The target is a DUF985 domain-containing protein from Actinomycetes, possibly a single domain of it.

Target sequence: MTGIRRPATAEALDLQPHPEGGWYRETWRGEVTFRPPGYDGERATATAIYFLLTPGEESRWHVVRSAELWLWHGGGPLRLLLGGDGEQPDTRNPTELVLGTDLAAGQRPQAVVPPGVWQAARPAGDGEALVSCVVSPGFDFTDFRLLPEGNNGKAGNE

We begin with a helical minibinder of 63 residues: SEEELAARLLAALEAYVAEAEREGDRQTVELLLFIKKVYEQTGDVASFERNMERFEDVYEARR

The target's site includes a strand and loop running from Gln16 to Pro19, the nearby Trp23 and Tyr24, and an aromatic patch of Phe139, Phe141 and Phe144. All structures and outcomes here are computed rather than measured, with changes in binding reflecting how a structure prediction model rates each interface. Mutations always refer to the binder, and the baseline is the best design so far.

## Candidate 1: D57A

Asp57, in the binder's third helix, hydrogen-bonds to the backbone of target Ile4. Is D57A deleterious to binding?

Prediction: No, it is advantageous, and becomes the baseline. Alanine rests against Ile4, and binder Leu31 gains contact with target Pro17. Nonpolar packing may compensate for the lost bond.

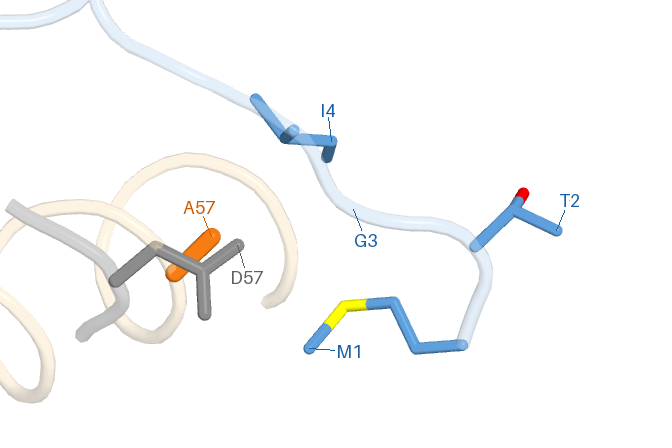
D57A beside target Gly3 and Ile4, with the old side chain gray, the new orange and target residues blue. Throughout, dashed lines are the polar contacts of just the one model drawn; the text counts only contacts that most of the models share.

## Candidate 2: V45I, F55Q, V58M

In the same helix, Val45 grazes target Asn152, Phe55 grazes target Pro17, and Val58 meets target Arg6 and Trp23. How would you characterise V45I, F55Q and V58M together?

Prediction: Strongly unfavourable; binding suffers. Methionine additionally reaches target Gln16 and Pro17, but binder Gln27 leaves target Arg25. Losing Phe55 may weaken the binder's own core.

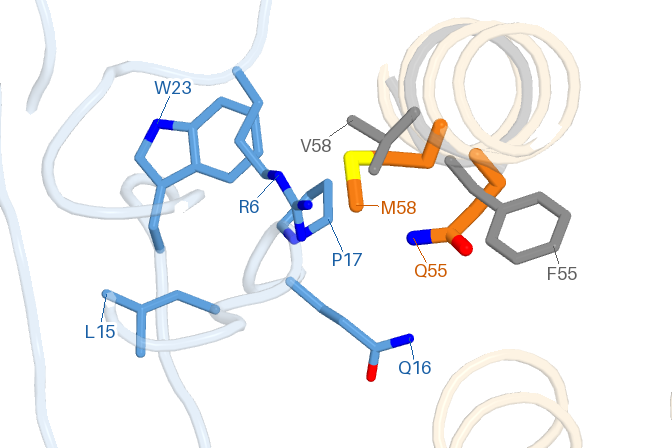
V58M and F55Q near target Arg6, Pro17 and Trp23.

## Candidate 3: K37H, S47A, A57D

Lys37, in the binder's second helix, leans on target Phe141. Binder Ser47 hydrogen-bonds to target Arg60, and Ala57 touches target Ile4. Do K37H, S47A and A57D bring a gain of affinity?

Prediction: Yes, affinity improves, and all three carry forward. Histidine hydrogen-bonds to the backbone of target Phe141 and Phe144, while binder Val38 settles against target Phe144 and Leu146. Positions 47 and 57 disengage, so histidine is the likeliest contributor, though it is not tested alone.

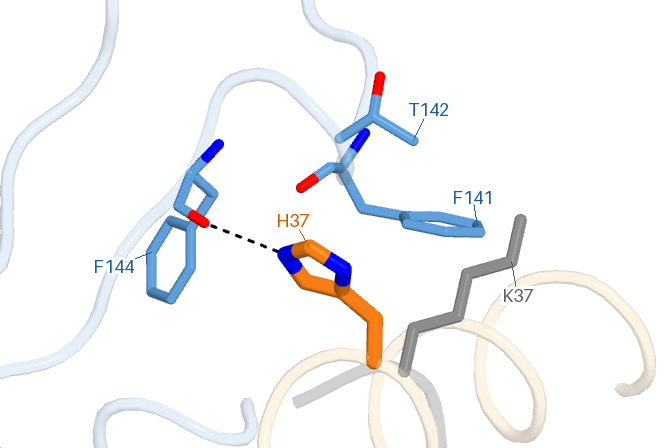
K37H with target Phe141, Thr142 and Phe144.

## Candidate 4: H37R, V38I, D57E

Binder His37 and Val38 now hold the target's Phe141 to Leu146 stretch, while Asp57 has no steady partner. Are H37R, V38I and D57E deleterious?

Prediction: Yes, severely. Isoleucine adds target Pro19 and glutamate reaches target Gly3 and Ile4, but arginine lacks histidine's bond to target Phe144. The larger side chains may disturb a close fit.

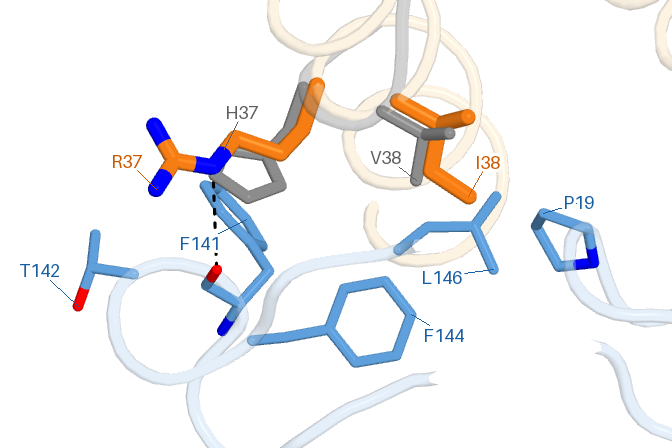
H37R and V38I with target Pro19, Phe141, Phe144 and Leu146.

## Candidate 5: L33F, F55G, A61L

Binder Leu33 lies against target Phe141, whereas Phe55 and Ala61 only skim the target. What is the effect of L33F, F55G and A61L?

Prediction: Unfavourable; binding suffers. The new phenylalanine still meets Phe141, and the contacts explain little. Glycine at 55 may destabilise the third helix.

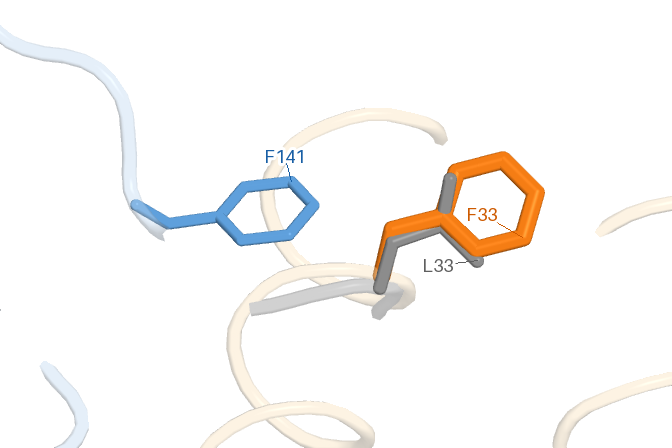
L33F beside target Phe141.

## Candidate 6: H37T, V58K, R62N

Binder His37 bonds to the target backbone, Val58 contacts target Arg6, Pro17 and Trp23, and Arg62 brushes target Asp14. Do H37T, V58K and R62N raise affinity?

Prediction: No, they reduce it greatly. No reliable bound arrangement emerges, so we can only speculate that threonine cannot reach the backbone, or that Arg6 repels the lysine.

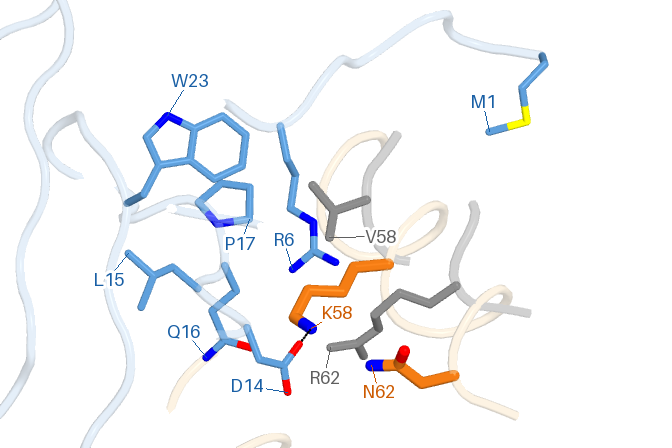
V58K and R62N with target Arg6, Asp14, Pro17 and Trp23.

## Candidate 7: L31K, L33M, F34M

Binder Leu31 covers target Gln16, Pro19 and Tyr24, while binder Leu33 and Phe34 meet the aromatic patch. Do L31K, L33M and F34M harm binding?

Prediction: Yes, badly, and the binder cannot be placed with confidence. Burying lysine's charge against proline and tyrosine rings is one plausible cause.

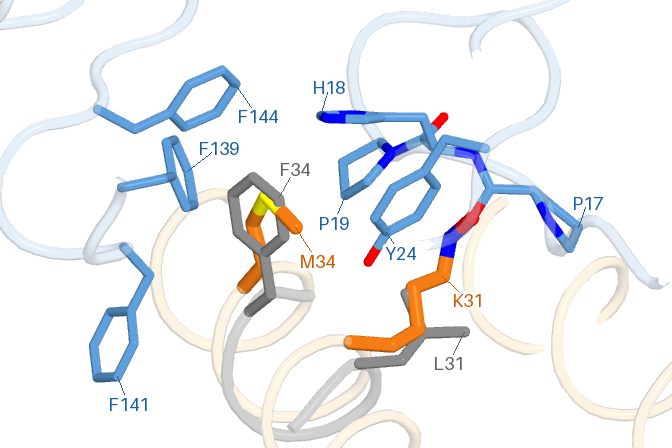
F34M and L31K with target Pro19, Tyr24, Phe141 and Phe144.

## Candidate 8: F34L, A46T, A47S

Binder Phe34 touches target His18, Pro19 and the whole aromatic patch; binder Ala46 and Ala47 make no lasting contact. How does binding respond to F34L, A46T and A47S?

Prediction: Favourably, giving a new baseline. Leucine keeps target Pro19, Phe141 and Phe144, serine grazes target Arg60 and Glu149, and threonine stays off the interface. These contacts do not readily explain the gain.

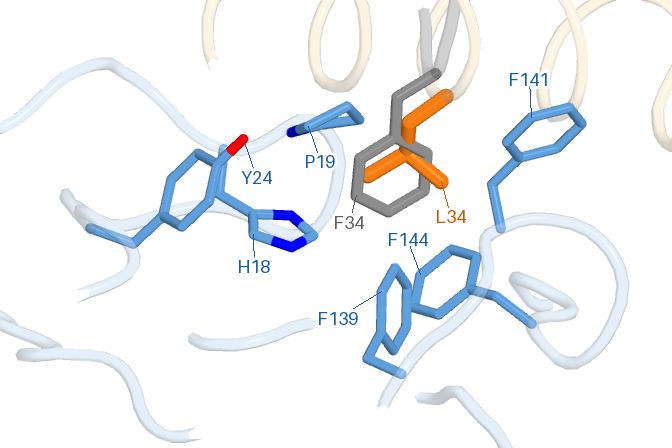
F34L with target His18, Pro19, Phe139, Phe141 and Phe144.

## Candidate 9: E30Y, L31F, R62Q

Binder Glu30 and Arg62 form salt bridges with target Arg29 and Asp14 respectively, and Leu31 covers target Pro19. Is the combination E30Y, L31F and R62Q a gain in affinity?

Prediction: No, affinity falls steeply. Tyrosine finds target Tyr24 and Phe141, but the salt bridges vanish and phenylalanine trades Pro19 for target Arg25. The added rings apparently cannot repay those losses.

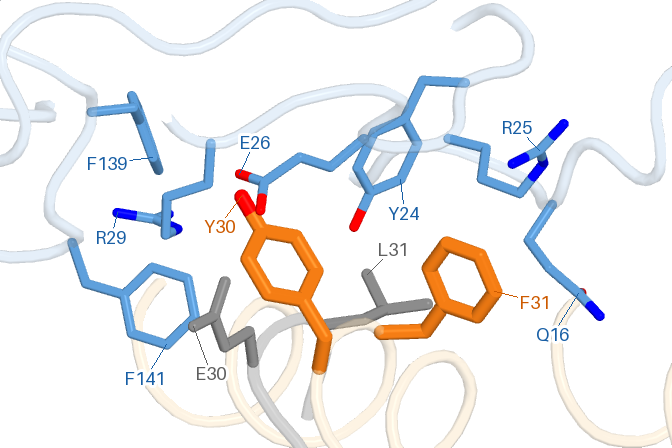
L31F and E30Y with target Tyr24, Arg25, Arg29 and Phe141.

## Candidate 10: L34F

Binder Leu34 sits against target Pro19, Phe141 and Phe144. Is the reversion L34F deleterious?

Prediction: No, it is roughly neutral, and leucine stays. Phenylalanine recovers target His18 and Phe139 to no evident benefit. Either residue seems adequate, suggesting that candidate 8's gain involves its other mutations.

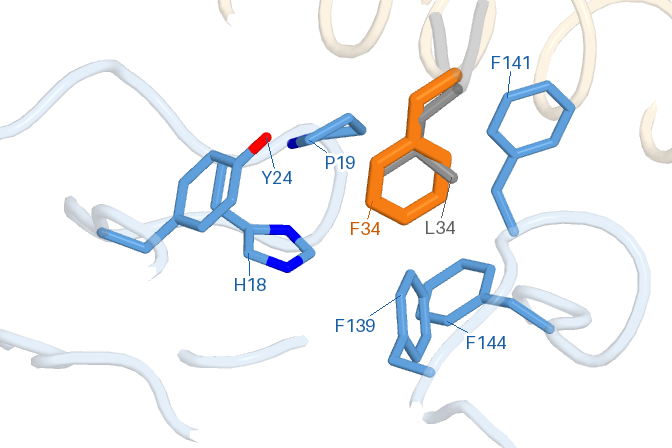
L34F with target His18, Pro19, Phe139, Phe141 and Phe144.

## Candidate 11: D44F, N51Q, D57N

The binder's loop residue Asp44 lies near the like-charged target Glu149, Asn51 touches target Pro19, and Asp57 again bonds to target Ile4. How would you characterise D44F, N51Q and D57N?

Prediction: Unfavourable; binding weakens. Phenylalanine meets target Pro148 and Glu149, and glutamine bonds to the Pro19 backbone, while position 57 nearly lets go. Since that position is also disengaged in candidate 3, the cause remains unclear.

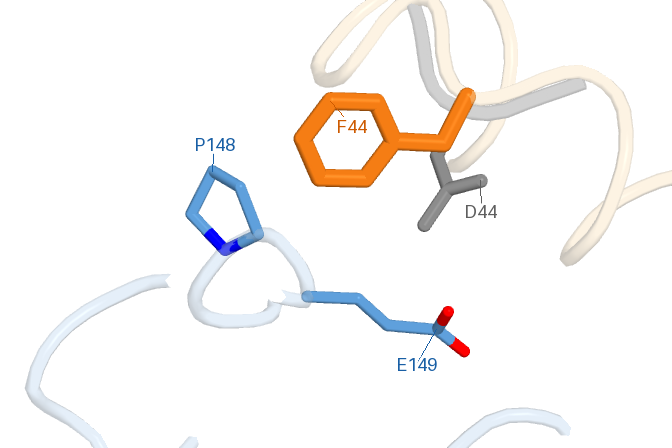
D44F beside target Pro148 and Glu149.

## Candidate 12: R54L

Binder Arg54 lies along target Ile4 and Pro17 and hydrogen-bonds to the backbone of target His18. Is R54L a gain-of-affinity mutation?

Prediction: No, affinity is essentially unchanged, and arginine stays. Leucine keeps only Pro17, while binder Val58 regains target Trp23. The hydrogen bond appears dispensable.

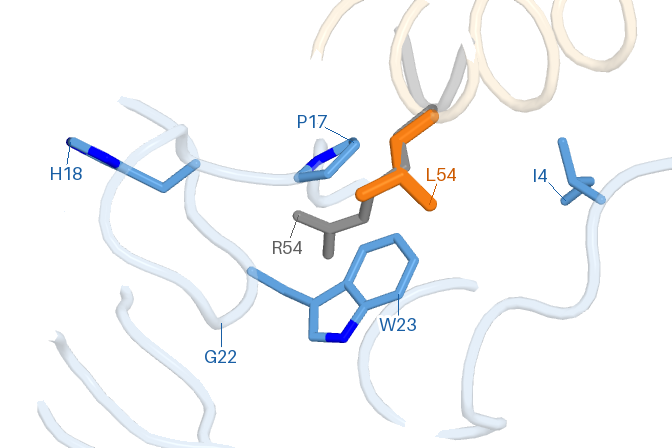
R54L with target Ile4, Pro17, His18 and Trp23.

## Candidate 13: Q27R, L34Y, H37W

Binder Gln27 bonds to the backbone of target Glu26, while binder Leu34 and His37 engage the aromatic patch. Are Q27R, L34Y and H37W deleterious?

Prediction: Yes, very. Yet tyrosine spreads across the patch, tryptophan keeps the backbone bonds, and arginine pairs with target Asp14. Arginine's closeness to target Arg25, or crowding by the larger rings, may outweigh these contacts.

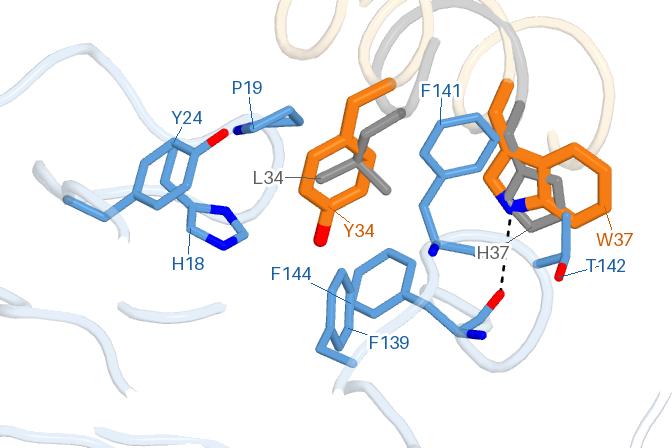
L34Y and H37W with target Pro19, Phe139, Phe141 and Phe144.

## Candidate 14: L31Q, F55Y, A61S

Binder Leu31 contacts target Gln16, Pro19 and Tyr24; binder Phe55 skims target Pro17, and Ala61 has no steady partner. What effect do L31Q, F55Y and A61S have?

Prediction: Neutral; binding is little altered, and the baseline stands. Glutamine loses Pro19 but hydrogen-bonds to the Pro17 backbone, perhaps an even exchange. Tyrosine and serine hardly reach the target.

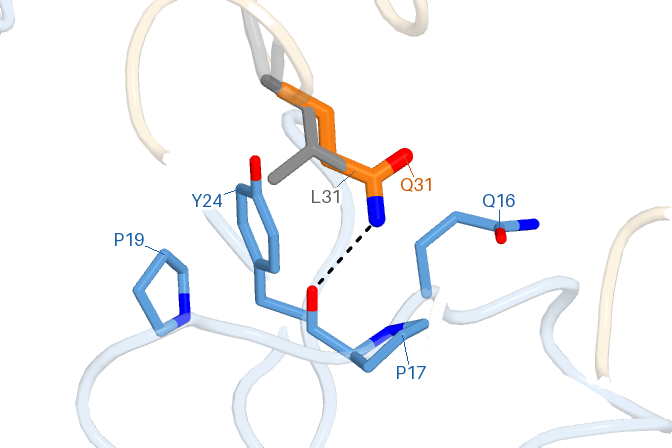
L31Q with target Gln16, Pro17, Pro19 and Tyr24.

## Candidate 15: R26M, L31I, I35V

Binder Arg26 forms a salt bridge with target Glu26. Binder Leu31 rests on target Pro19, which Ile35 brushes. Do R26M, L31I and I35V improve affinity?

Prediction: No, they reduce it. Methionine forfeits the bridge, isoleucine slips off Pro19, and valine still just brushes it. Because glutamine at 31 also loses Pro19 without evident cost, the missing bridge is a reasonable suspect.

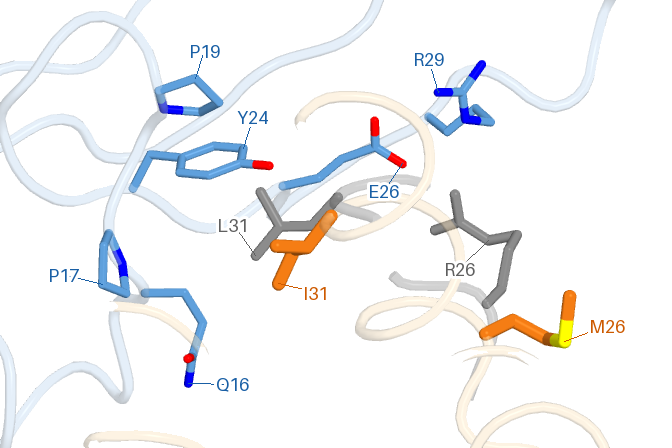
L31I and R26M with target Pro19, Tyr24, Glu26 and Arg29.

## Candidate 16: L31A, L33E, N51Y

Binder Leu31 and Asn51 meet target Pro19, and Leu33 meets target Phe141. Are L31A, L33E and N51Y harmful to binding?

Prediction: Yes, they are deleterious. Tyrosine adds a backbone bond to target Pro17, but alanine scarcely reaches its neighbours and glutamate sets a charge against Phe141. Poorer hydrophobic packing probably dominates.

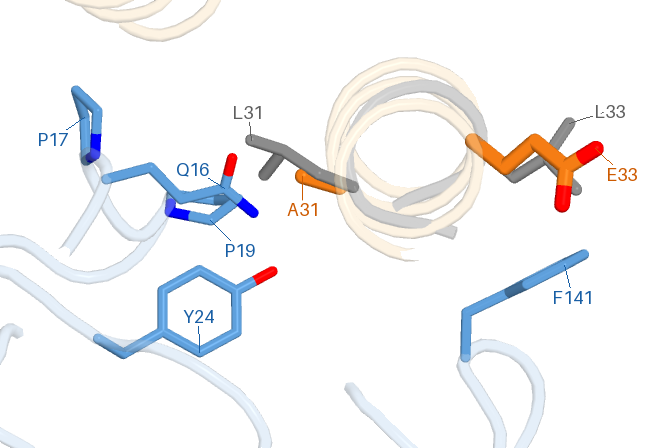
L31A and L33E with target Gln16, Pro19, Tyr24 and Phe141.

## Candidate 17: Q27N, E30Q, L31Q

Binder Gln27 bonds to target Glu26, Glu30 lies near target Glu26 and Arg29, and Leu31 covers target Pro19. How would you characterise Q27N, E30Q and L31Q?

Prediction: Neutral; binding is about the same, so none is kept. Asparagine preserves the backbone bond, and Gln31 again bonds to target Pro17. Neutralising position 30 removes attraction and repulsion together, which may cancel.

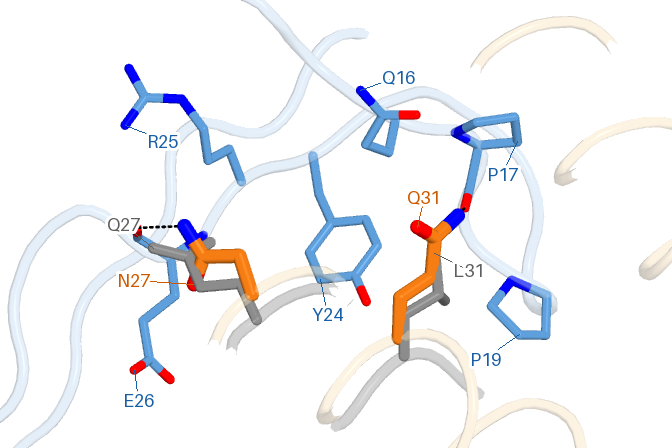
L31Q and Q27N with target Gln16, Pro17, Tyr24 and Glu26.

## Candidate 18: E30W, R54W, E56Y

Binder Glu30 pairs with target Arg29, Arg54 bonds to target His18, and Glu56 makes no regular contact. Do E30W, R54W and E56Y bring a gain of affinity?

Prediction: No, affinity drops. Trp30 merely grazes Arg29, Trp54 keeps its packing without the hydrogen bond, and Tyr56 finds no partner. The rings seem to add bulk with little new interface.

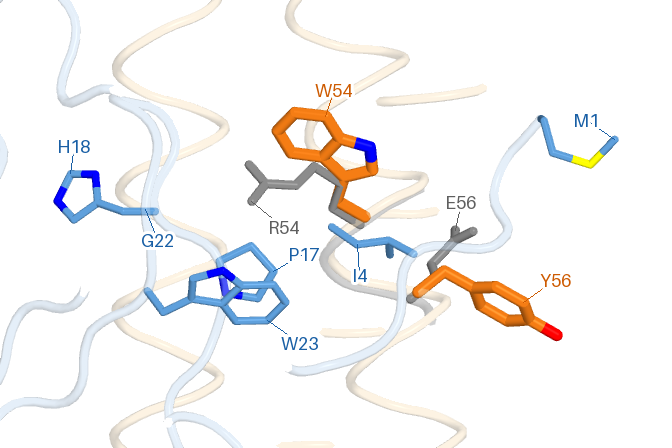
R54W and E56Y with target Ile4, Pro17 and His18.

## What the target wants

The best design is candidate 8, predicted to bind far better than the start, with a confidently modelled interface. Its net mutations are F34L, K37H and A46T.

Final sequence: SEEELAARLLAALEAYVAEAEREGDRQTVELLLLIKHVYEQTGDVTSFERNMERFEDVYEARR

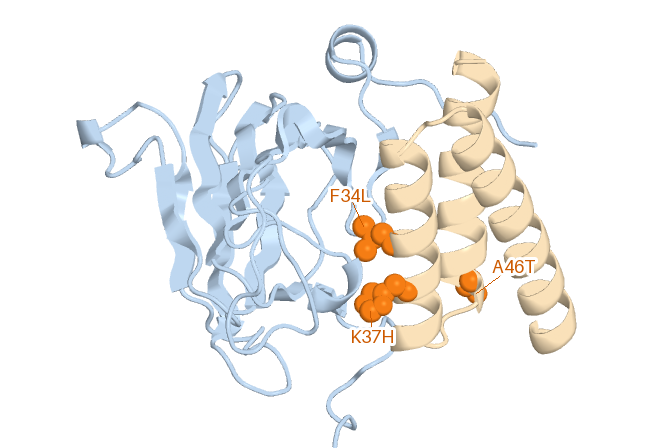
The final complex, with the target pale blue, the binder pale orange and side chains that differ from the start as orange spheres.

The predictions favour a second helix laid across the target's Pro19 and aromatic patch. On the binder, that means histidine at 37 to bond with the target backbone, leucine or phenylalanine at 34, and modest nonpolar residues at 33 and 38. Position 31 accepts leucine for packing or glutamine for hydrogen bonding.

On the third helix, the favoured designs keep valine at 58, arginine or leucine at 54, and an aromatic residue at 55, probably for the fold. Binder Arg26 and Arg62 supply salt bridges that may be worth keeping.

The predictions discourage lysine at 31 or 58, alanine at 31, glutamate at 33, replacing His37, and adding several large rings at once, although each warning comes from combined mutations. Extra contacts alone are a poor guide to predicted binding at this site.